Side-chain edits to a minibinder for a streptococcal DUF3990 protein

A surface that mixes oily side chains with charged ones poses a problem of exchange: a binder has to displace water from it and offer each group something at least as agreeable. The target here was a DUF3990 domain-containing protein from Streptococcus, possibly a single domain of it, and the partner was an 83-residue minibinder. All structures and outcomes were computed, and none was measured in an assay.

Target sequence: MKLYHYSTFENFPSIQKEGLKIGSDGFVYLAESHELARAFAYFYGLQAYALFEVDIEPNEISESTDHNAEYFKGLTQKTSAKCYISEHNIPADRVKFIDMFWV

Starting binder sequence: QEFEFVFKGKSADQVEAYEEILEAMLENLFRNGVIDEDEEVELDFEYKKKGKKFELTLEVTASNAAPIKERFSEFRDRVRALQ

The predicted pose of the binder on its target:
Amino acid sequence: MKLYHYSTFENFPSIQKEGLKIGSDGFVYLAESHELARAFAYFYGLQAYALFEVDIEPNEISESTDHNAEYFKGLTQKTSAKCYISEHNIPADRVKFIDMFWV
Amino acid sequence: QEFEFVFKGKSADQVEAYEEILEAMLENLFRNGVIDEDEEVELDFEYKKKGKKFELTLEVTASNAAPIKERFSEFRDRVRALQ
């Protein structure tokens, strides 16, 4: 399945070479849609960010409920705002750069 | 057509990231059909260090310069805004 990840552009080379590494909390966070990932970048106040598409299997991830889904449904104008976590690093060959975005 | 950009950073890793992003953004312009695959584009990168400051100079030579110039200018402006 295809999920989406935003990052600071400073992390771009590491992501392209090594993929997505679990953070200090032990997870890689993935959004169900392109729009949701961008909404999170906006919510955290990022002025510029890189957007990635991640190819991953459902058995490699778990659904996250740590966010306010109703707020993000409103922000994206969607009926769903699901997020997922991976407890493992995601190799670079599963990660595709989409584009740079800015406010 | 030829044009130039200068990117400033606090480390060698930061300015190297700018180069990798610029190359990927160009690849996206080809992939999205904004620039035809037979159009000629040349990117020439030069690194400089001045004390604690790092600079990346980019010279672009392109047959279809406008879309490249627009996207790269937007990125430069965002990089400057974060400094």

The starting design had no reliable modelled position on the target. A script chose the edits, and each variant was built on the best design so far and compared with it.

The first variant, Q14E, replaced an amide with an acid in the binder's first helix, where Gln14 had no contacts that could be assigned. With this edit, the complex was predicted to be about as stable as before. The binder still had no settled placement, and the edit was not kept.

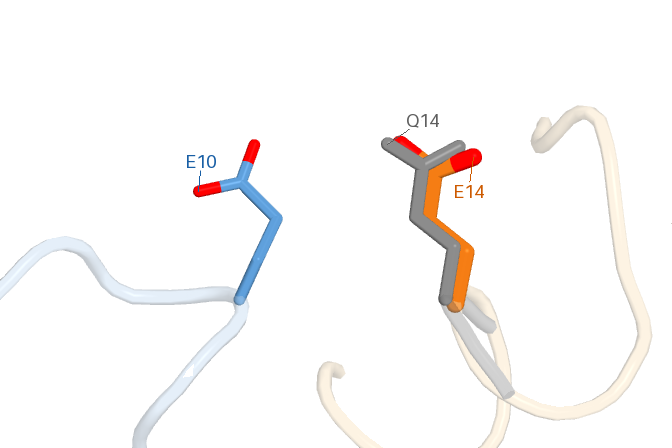
The Q14E edit near target Glu10, with the old side chain in gray, the new one in orange and target residues in blue. These views use one predicted model apiece and draw its polar contacts as dashes; only those that persist from model to model count as bonds in the text.

R78W/L82Y put two aromatic rings on the second helix, in place of Arg78 and Leu82, whose partners were likewise unknown. The predicted effect on binding was a reduction. With no dependable complex to inspect, the loss could not be traced to either edit, and both were dropped.

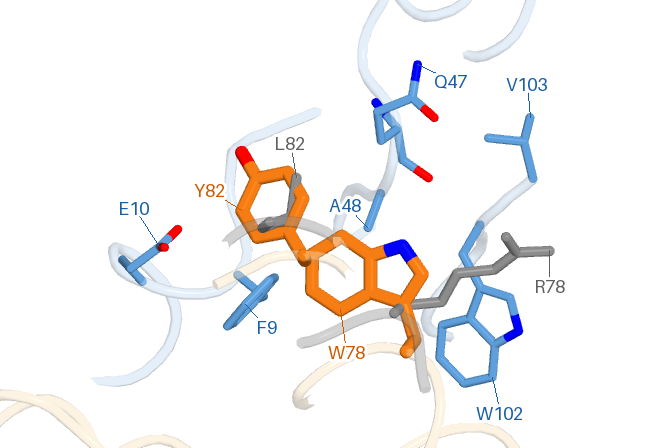
The R78W/L82Y edits with target residues including Gln47, Trp102 and Val103.

F75W enlarged the ring of Phe75, another second-helix residue without an established partner. Computed binding stayed roughly put. The extra aromatic surface did not give the binder a definite position, and Phe75 remained.

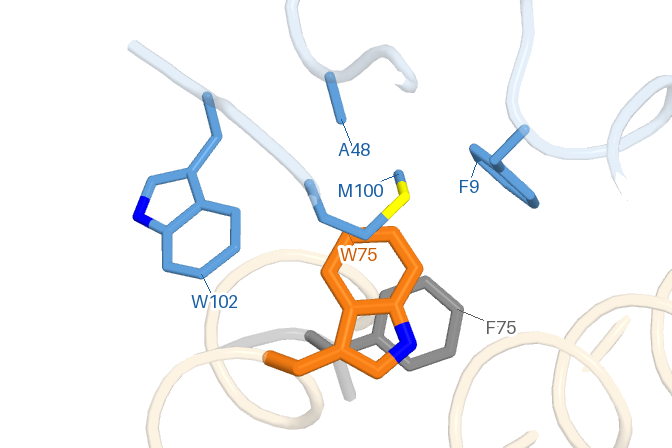
The F75W edit with target Phe9, Ala48, Met100 and Trp102.

R78H changed Arg78 alone, still with no known contact, to a shorter and mostly uncharged histidine. This appeared to leave predicted affinity lower. The placement remained uncertain, so contacts offered no explanation, and the starting design stayed in place.

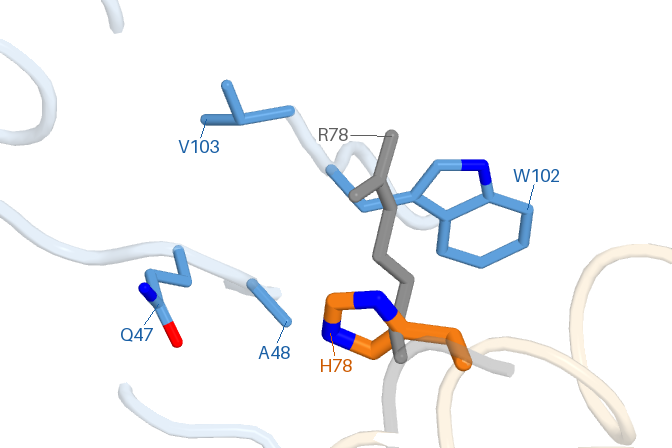
The R78H edit with target Gln47, Ala48, Trp102 and Val103.

D13K reversed the charge of Asp13, in the first helix, which had no assignable contact either. In the predictions, this variant far outperformed the starting design. The binder now took up a definite position, with Lys13 just grazing the target's Glu10. An aspartate there may have been repelled by that acid, whereas a lysine would be attracted, and such forces act even without close packing. D13K was carried forward.

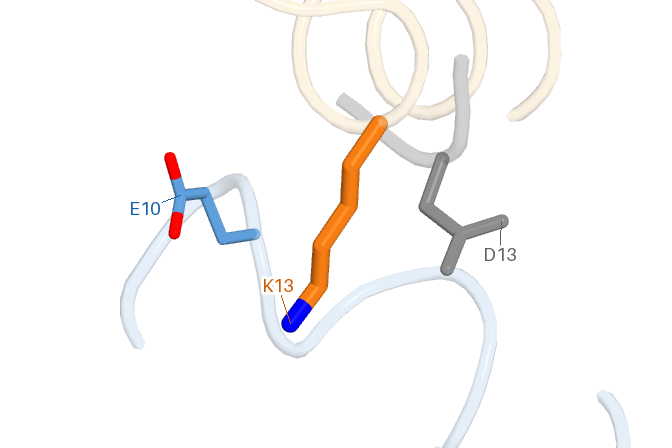
The D13K edit beside target Glu10.

E20A trimmed Glu20, which lay in the first helix against the target's Phe12 and Pro13. All told, the variant was predicted to bind more strongly. Ala20 kept both partners, and new packing appeared between binder Ala17 and target Phe9, and between binder Met25 and target Met100. Removing a carboxylate from a nonpolar patch probably spared the cost of stripping its water, and the smaller side chain may have let the helix settle closer. E20A was kept.

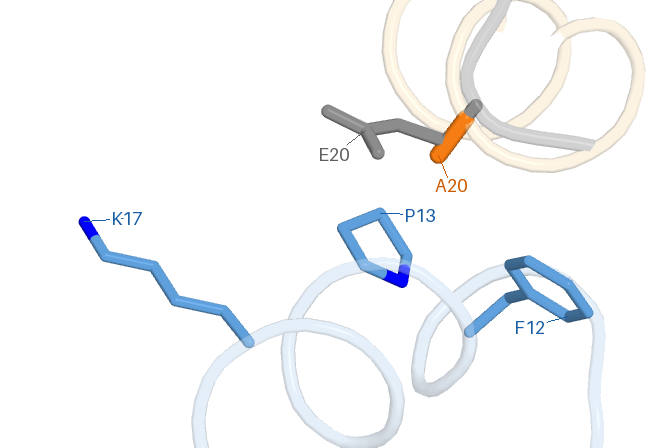
The E20A edit with target Phe12, Pro13 and Lys17.

Q14E/I21L paired two edits in the first helix. Gln14 had no consistent contact, while Ile21 rested on the target's Phe9, Phe12 and Met100. With both edits, the complex was expected to be more stable. Glu14 still found no partner, but Leu21 kept the old contacts and also reached target Phe97. Leucine branches farther from the backbone than isoleucine, which may suit this aromatic cluster. Still, I21L was never tried alone, and Q14E had been tried only before the binder had a settled position, so credit stayed with the pair. Both were carried forward.

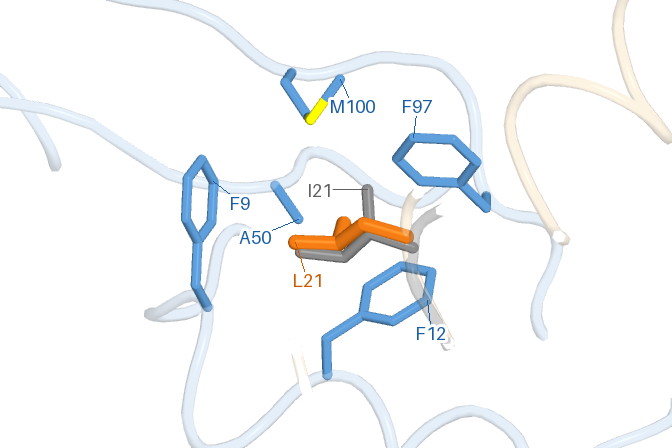
The I21L edit with target Phe9, Phe12, Phe97 and Met100.

A17L/R78E altered both helices. Ala17 had sat against the target's Phe9 and Pro13, and Arg78 against its Trp102. The predicted effect, judged against the best design so far, was a large reduction in binding. The binder no longer had a reliable placement. Leucine might have crowded a tight space, or glutamate might have been a poor partner for the tryptophan's electron-rich ring, but this variant could not separate the two. Neither edit was kept.

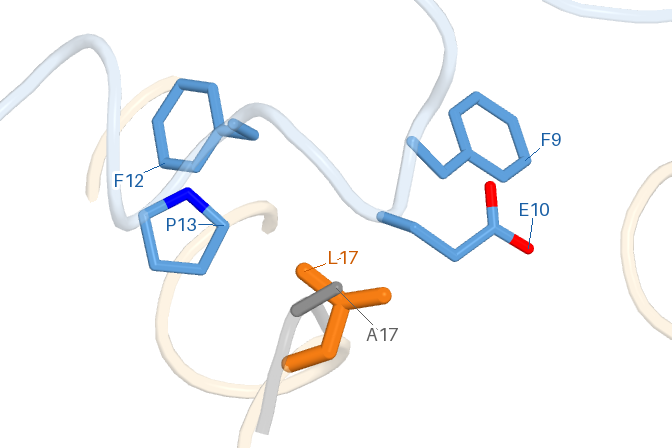
The A17L edit with target Phe9, Glu10, Phe12 and Pro13.

K8N removed the charge of Lys8, on the binder's first strand and out of regular contact with the target. Computed binding held about level. Asn8 was just as uninvolved, as expected away from the interface, and the edit was set aside.

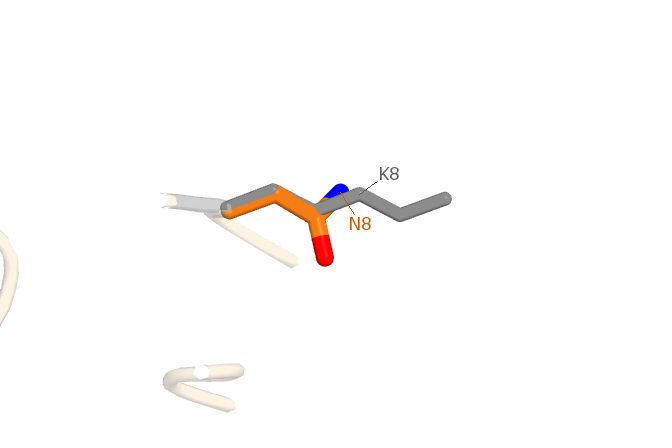
The K8N edit, with no target residue near enough to draw.

V79Q placed a longer, polar side chain at Val79, which packed from the second helix onto target Trp102. Modelled affinity came out lower. Gln79 made a hydrogen bond to Trp102, and both it and binder Phe75 touched target Phe9. However, binder Leu82 lost Trp102, and binder Arg31 lost target Lys96. The new hydrogen bond presumably did not repay the burial of an amide and the disturbed packing, and Val79 was retained.

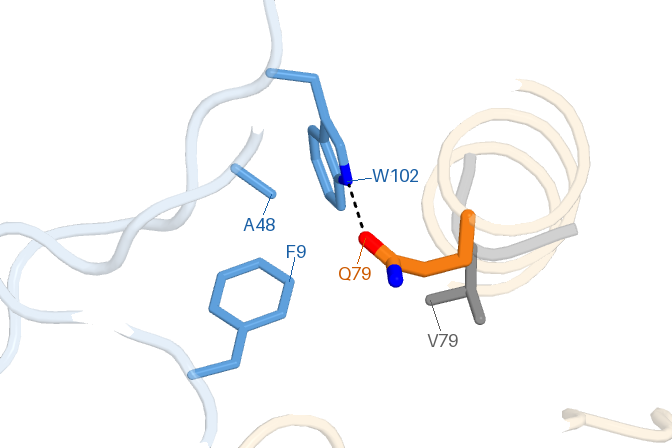
The V79Q edit with target Phe9, Ala48 and Trp102.

S11T added a methyl group to Ser11, a binder loop residue with no lasting target contact. The variant roughly matched the best design so far in predicted binding. Thr11 did not engage the target either, and it was not adopted.

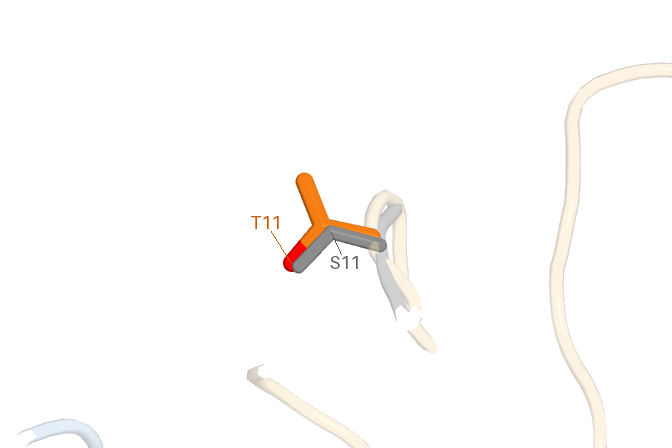
The S11T edit, with no target residue within drawing range.

V6P/E27G changed Val6 in the first strand and Glu27 in the first helix, neither of which consistently touched the target. Taken together, the edits were predicted to weaken binding. The new residues made no contacts, but binder Asn28 lost its hydrogen bond to the backbone of target Phe97. Proline disrupts strand hydrogen bonding and glycine loosens helices, so either could have unsettled the binder's own fold. The pair was discarded.

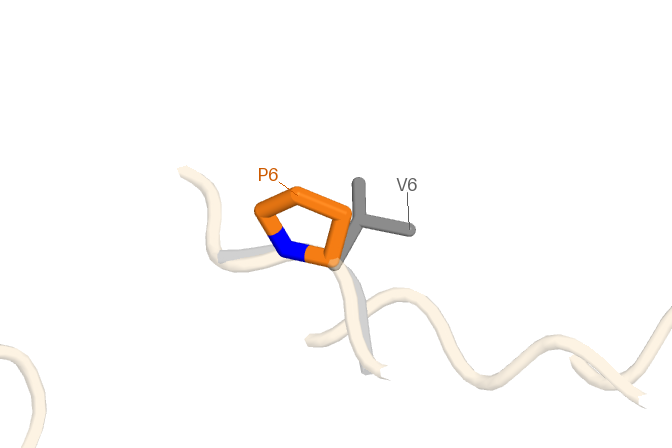
The V6P edit, with no target residue close enough to appear.

R78Q swapped Arg78, lying on target Trp102, for a fairly long but neutral side chain. The resulting complex was predicted to be far less stable. Gln78 still touched Trp102, but binder Val79 no longer did, and the binder also lost the contact of Arg31 with target Lys96 and the bond from Asn28 to target Phe97. Touching the ring was apparently not enough. A positive charge, which can be drawn to an aromatic face, may have been what was missing, as with histidine earlier. Arg78 stayed.

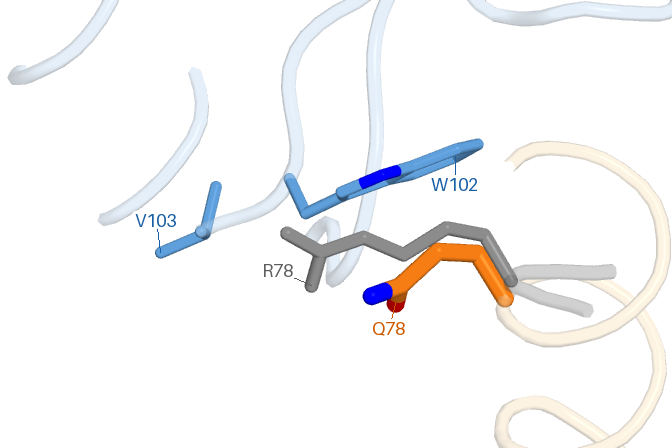
The R78Q edit with target Trp102 and Val103.

R31E reversed the charge of Arg31, which packed from the first helix against target Lys96. The computed effect on binding was about neutral. Glu31 only brushed the lysine, and the bond from binder Asn28 to target Phe97 disappeared. Opposite charges brought no evident gain, perhaps because water screened them at this edge of the site. The edit was not kept.

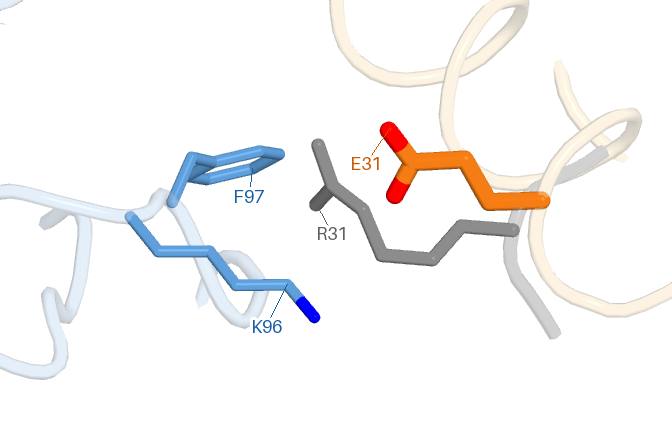
The R31E edit with target Lys96 and Phe97.

R31Q instead made the same neighbor of target Lys96 neutral. Predicted binding stayed about the same. Gln31 had no regular contact, and the bond from Asn28 to target Phe97 was again absent. With positive, negative and neutral residues faring alike, position 31 seemed to contribute little, and that particular hydrogen bond seemed dispensable. Arg31 remained.

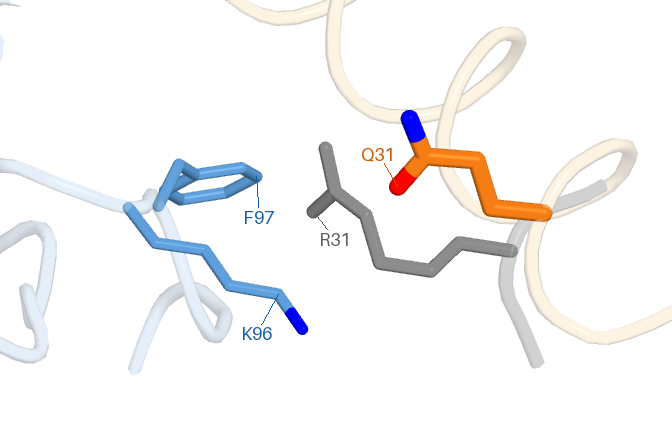
The R31Q edit with target Lys96 and Phe97.

A24P/F75L changed Ala24, which lay in the first helix against the target's Phe12 and Phe97, and Phe75, which lay in the second against its Met100 and Trp102. The pair appeared to leave predicted affinity much lower. No trustworthy placement survived. Proline could have kinked the helix, and leucine would have offered less surface than the ring, but their shares of the loss were unknown. Both were rejected.

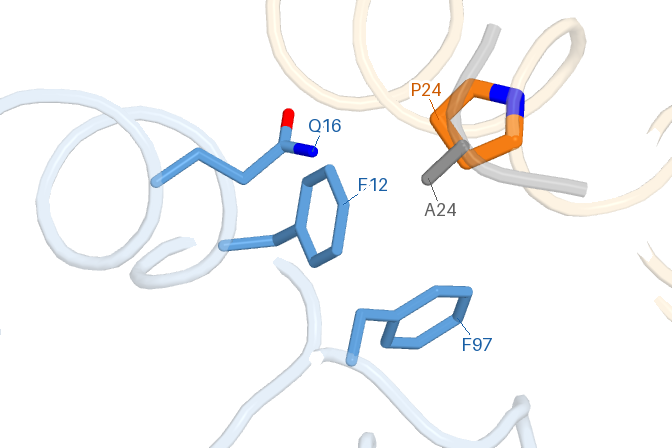
The A24P edit with target Phe12, Gln16 and Phe97.

N28F put an aromatic ring in place of Asn28, which hydrogen-bonded from the first helix to the backbone of target Phe97 and Ile98. The variant fell far short of the best design so far in computed binding. Phe28 made only glancing contact with Ile98. A phenyl ring cannot replace an amide's hydrogen bonds, so it probably left the target's strand backbone unpartnered, and its bulk may have added to the cost. Asn28 was retained.

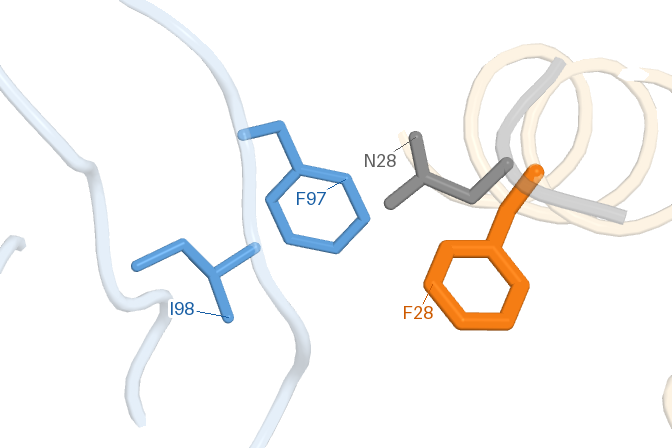
The N28F edit with target Phe97 and Ile98.

R78K exchanged Arg78, on target Trp102, for the other long, positively charged residue. All told, the variant was predicted to bind about as well. Lys78 kept the tryptophan contact. Since histidine, glutamine and the paired variants carrying tryptophan or glutamate had all fared worse, this suggested that a positive charge on a long chain mattered more than arginine's particular shape. The edit was not carried forward.

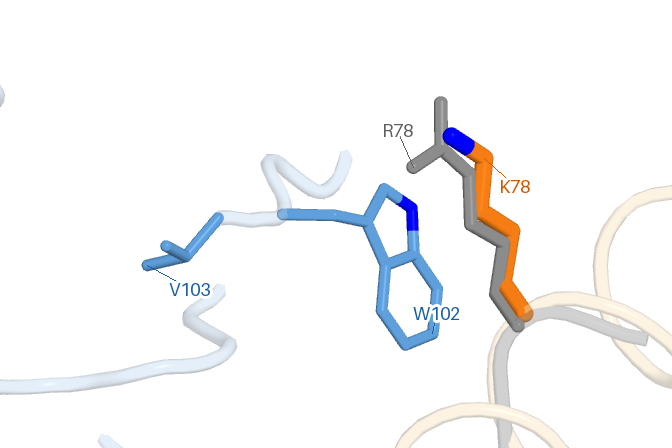
The R78K edit with target Trp102 and Val103.

L21A cut back Leu21, which reached from the first helix to the target's Phe9, Phe12, Phe97 and Met100. With this edit, the complex was expected to be far less stable. The binder lost its defined position, probably because a methyl group could not fill the space among those nonpolar side chains. Leu21 was kept.

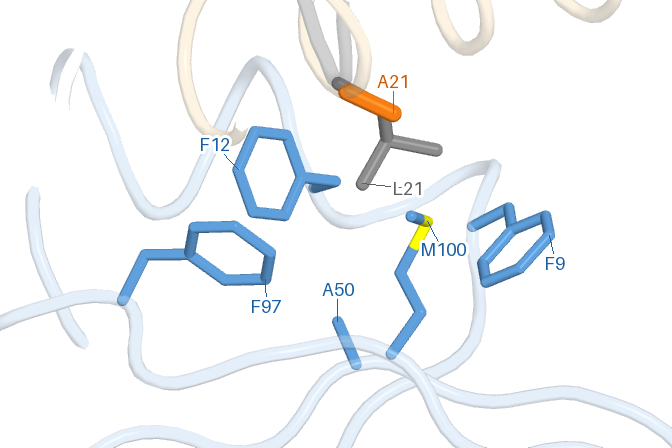
The L21A variant laid onto the earlier design's pose, with target Phe9, Phe12, Phe97 and Met100.

The best design overall carried D13K, Q14E, E20A and I21L. It was predicted to bind far better than the starting design, with a confidently modelled interface.

Final binder sequence: QEFEFVFKGKSAKEVEAYEALLEAMLENLFRNGVIDEDEEVELDFEYKKKGKKFELTLEVTASNAAPIKERFSEFRDRVRALQ

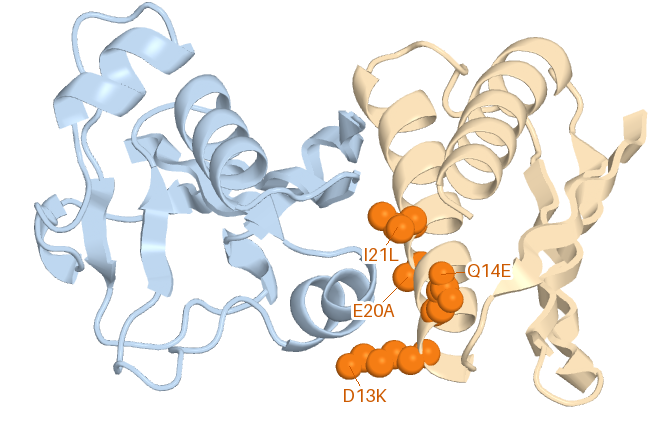
The whole final complex, with the target in pale blue, the binder in pale orange and the side chains that differ from the start as orange spheres.

For this target, the predictions favored a nonpolar helical face with a few well-placed polar groups. On the binder's first helix, Leu21 anchored the target's cluster of Phe9, Phe12, Phe97 and Met100, supported by Met25 and by alanines at 17, 20 and 24, although the alanines at 17 and 24 were changed only alongside other edits. On either side, the models preferred lysine to aspartate at 13, near target Glu10, and a small hydrogen-bonding amide at 28, facing the target's strand backbone. On the second helix, Phe75, Val79 and Leu82 gathered around target Trp102, with arginine or lysine favored at 78. Binder positions 8, 11 and 31 tolerated the edits tried.

The predictions argued against acids at 13 and 20, shrinking Leu21, an aromatic ring at 28, removing the positive charge at 78 and a polar side chain at 79. Less certainly, they also argued against proline or glycine within the binder's helices and strands.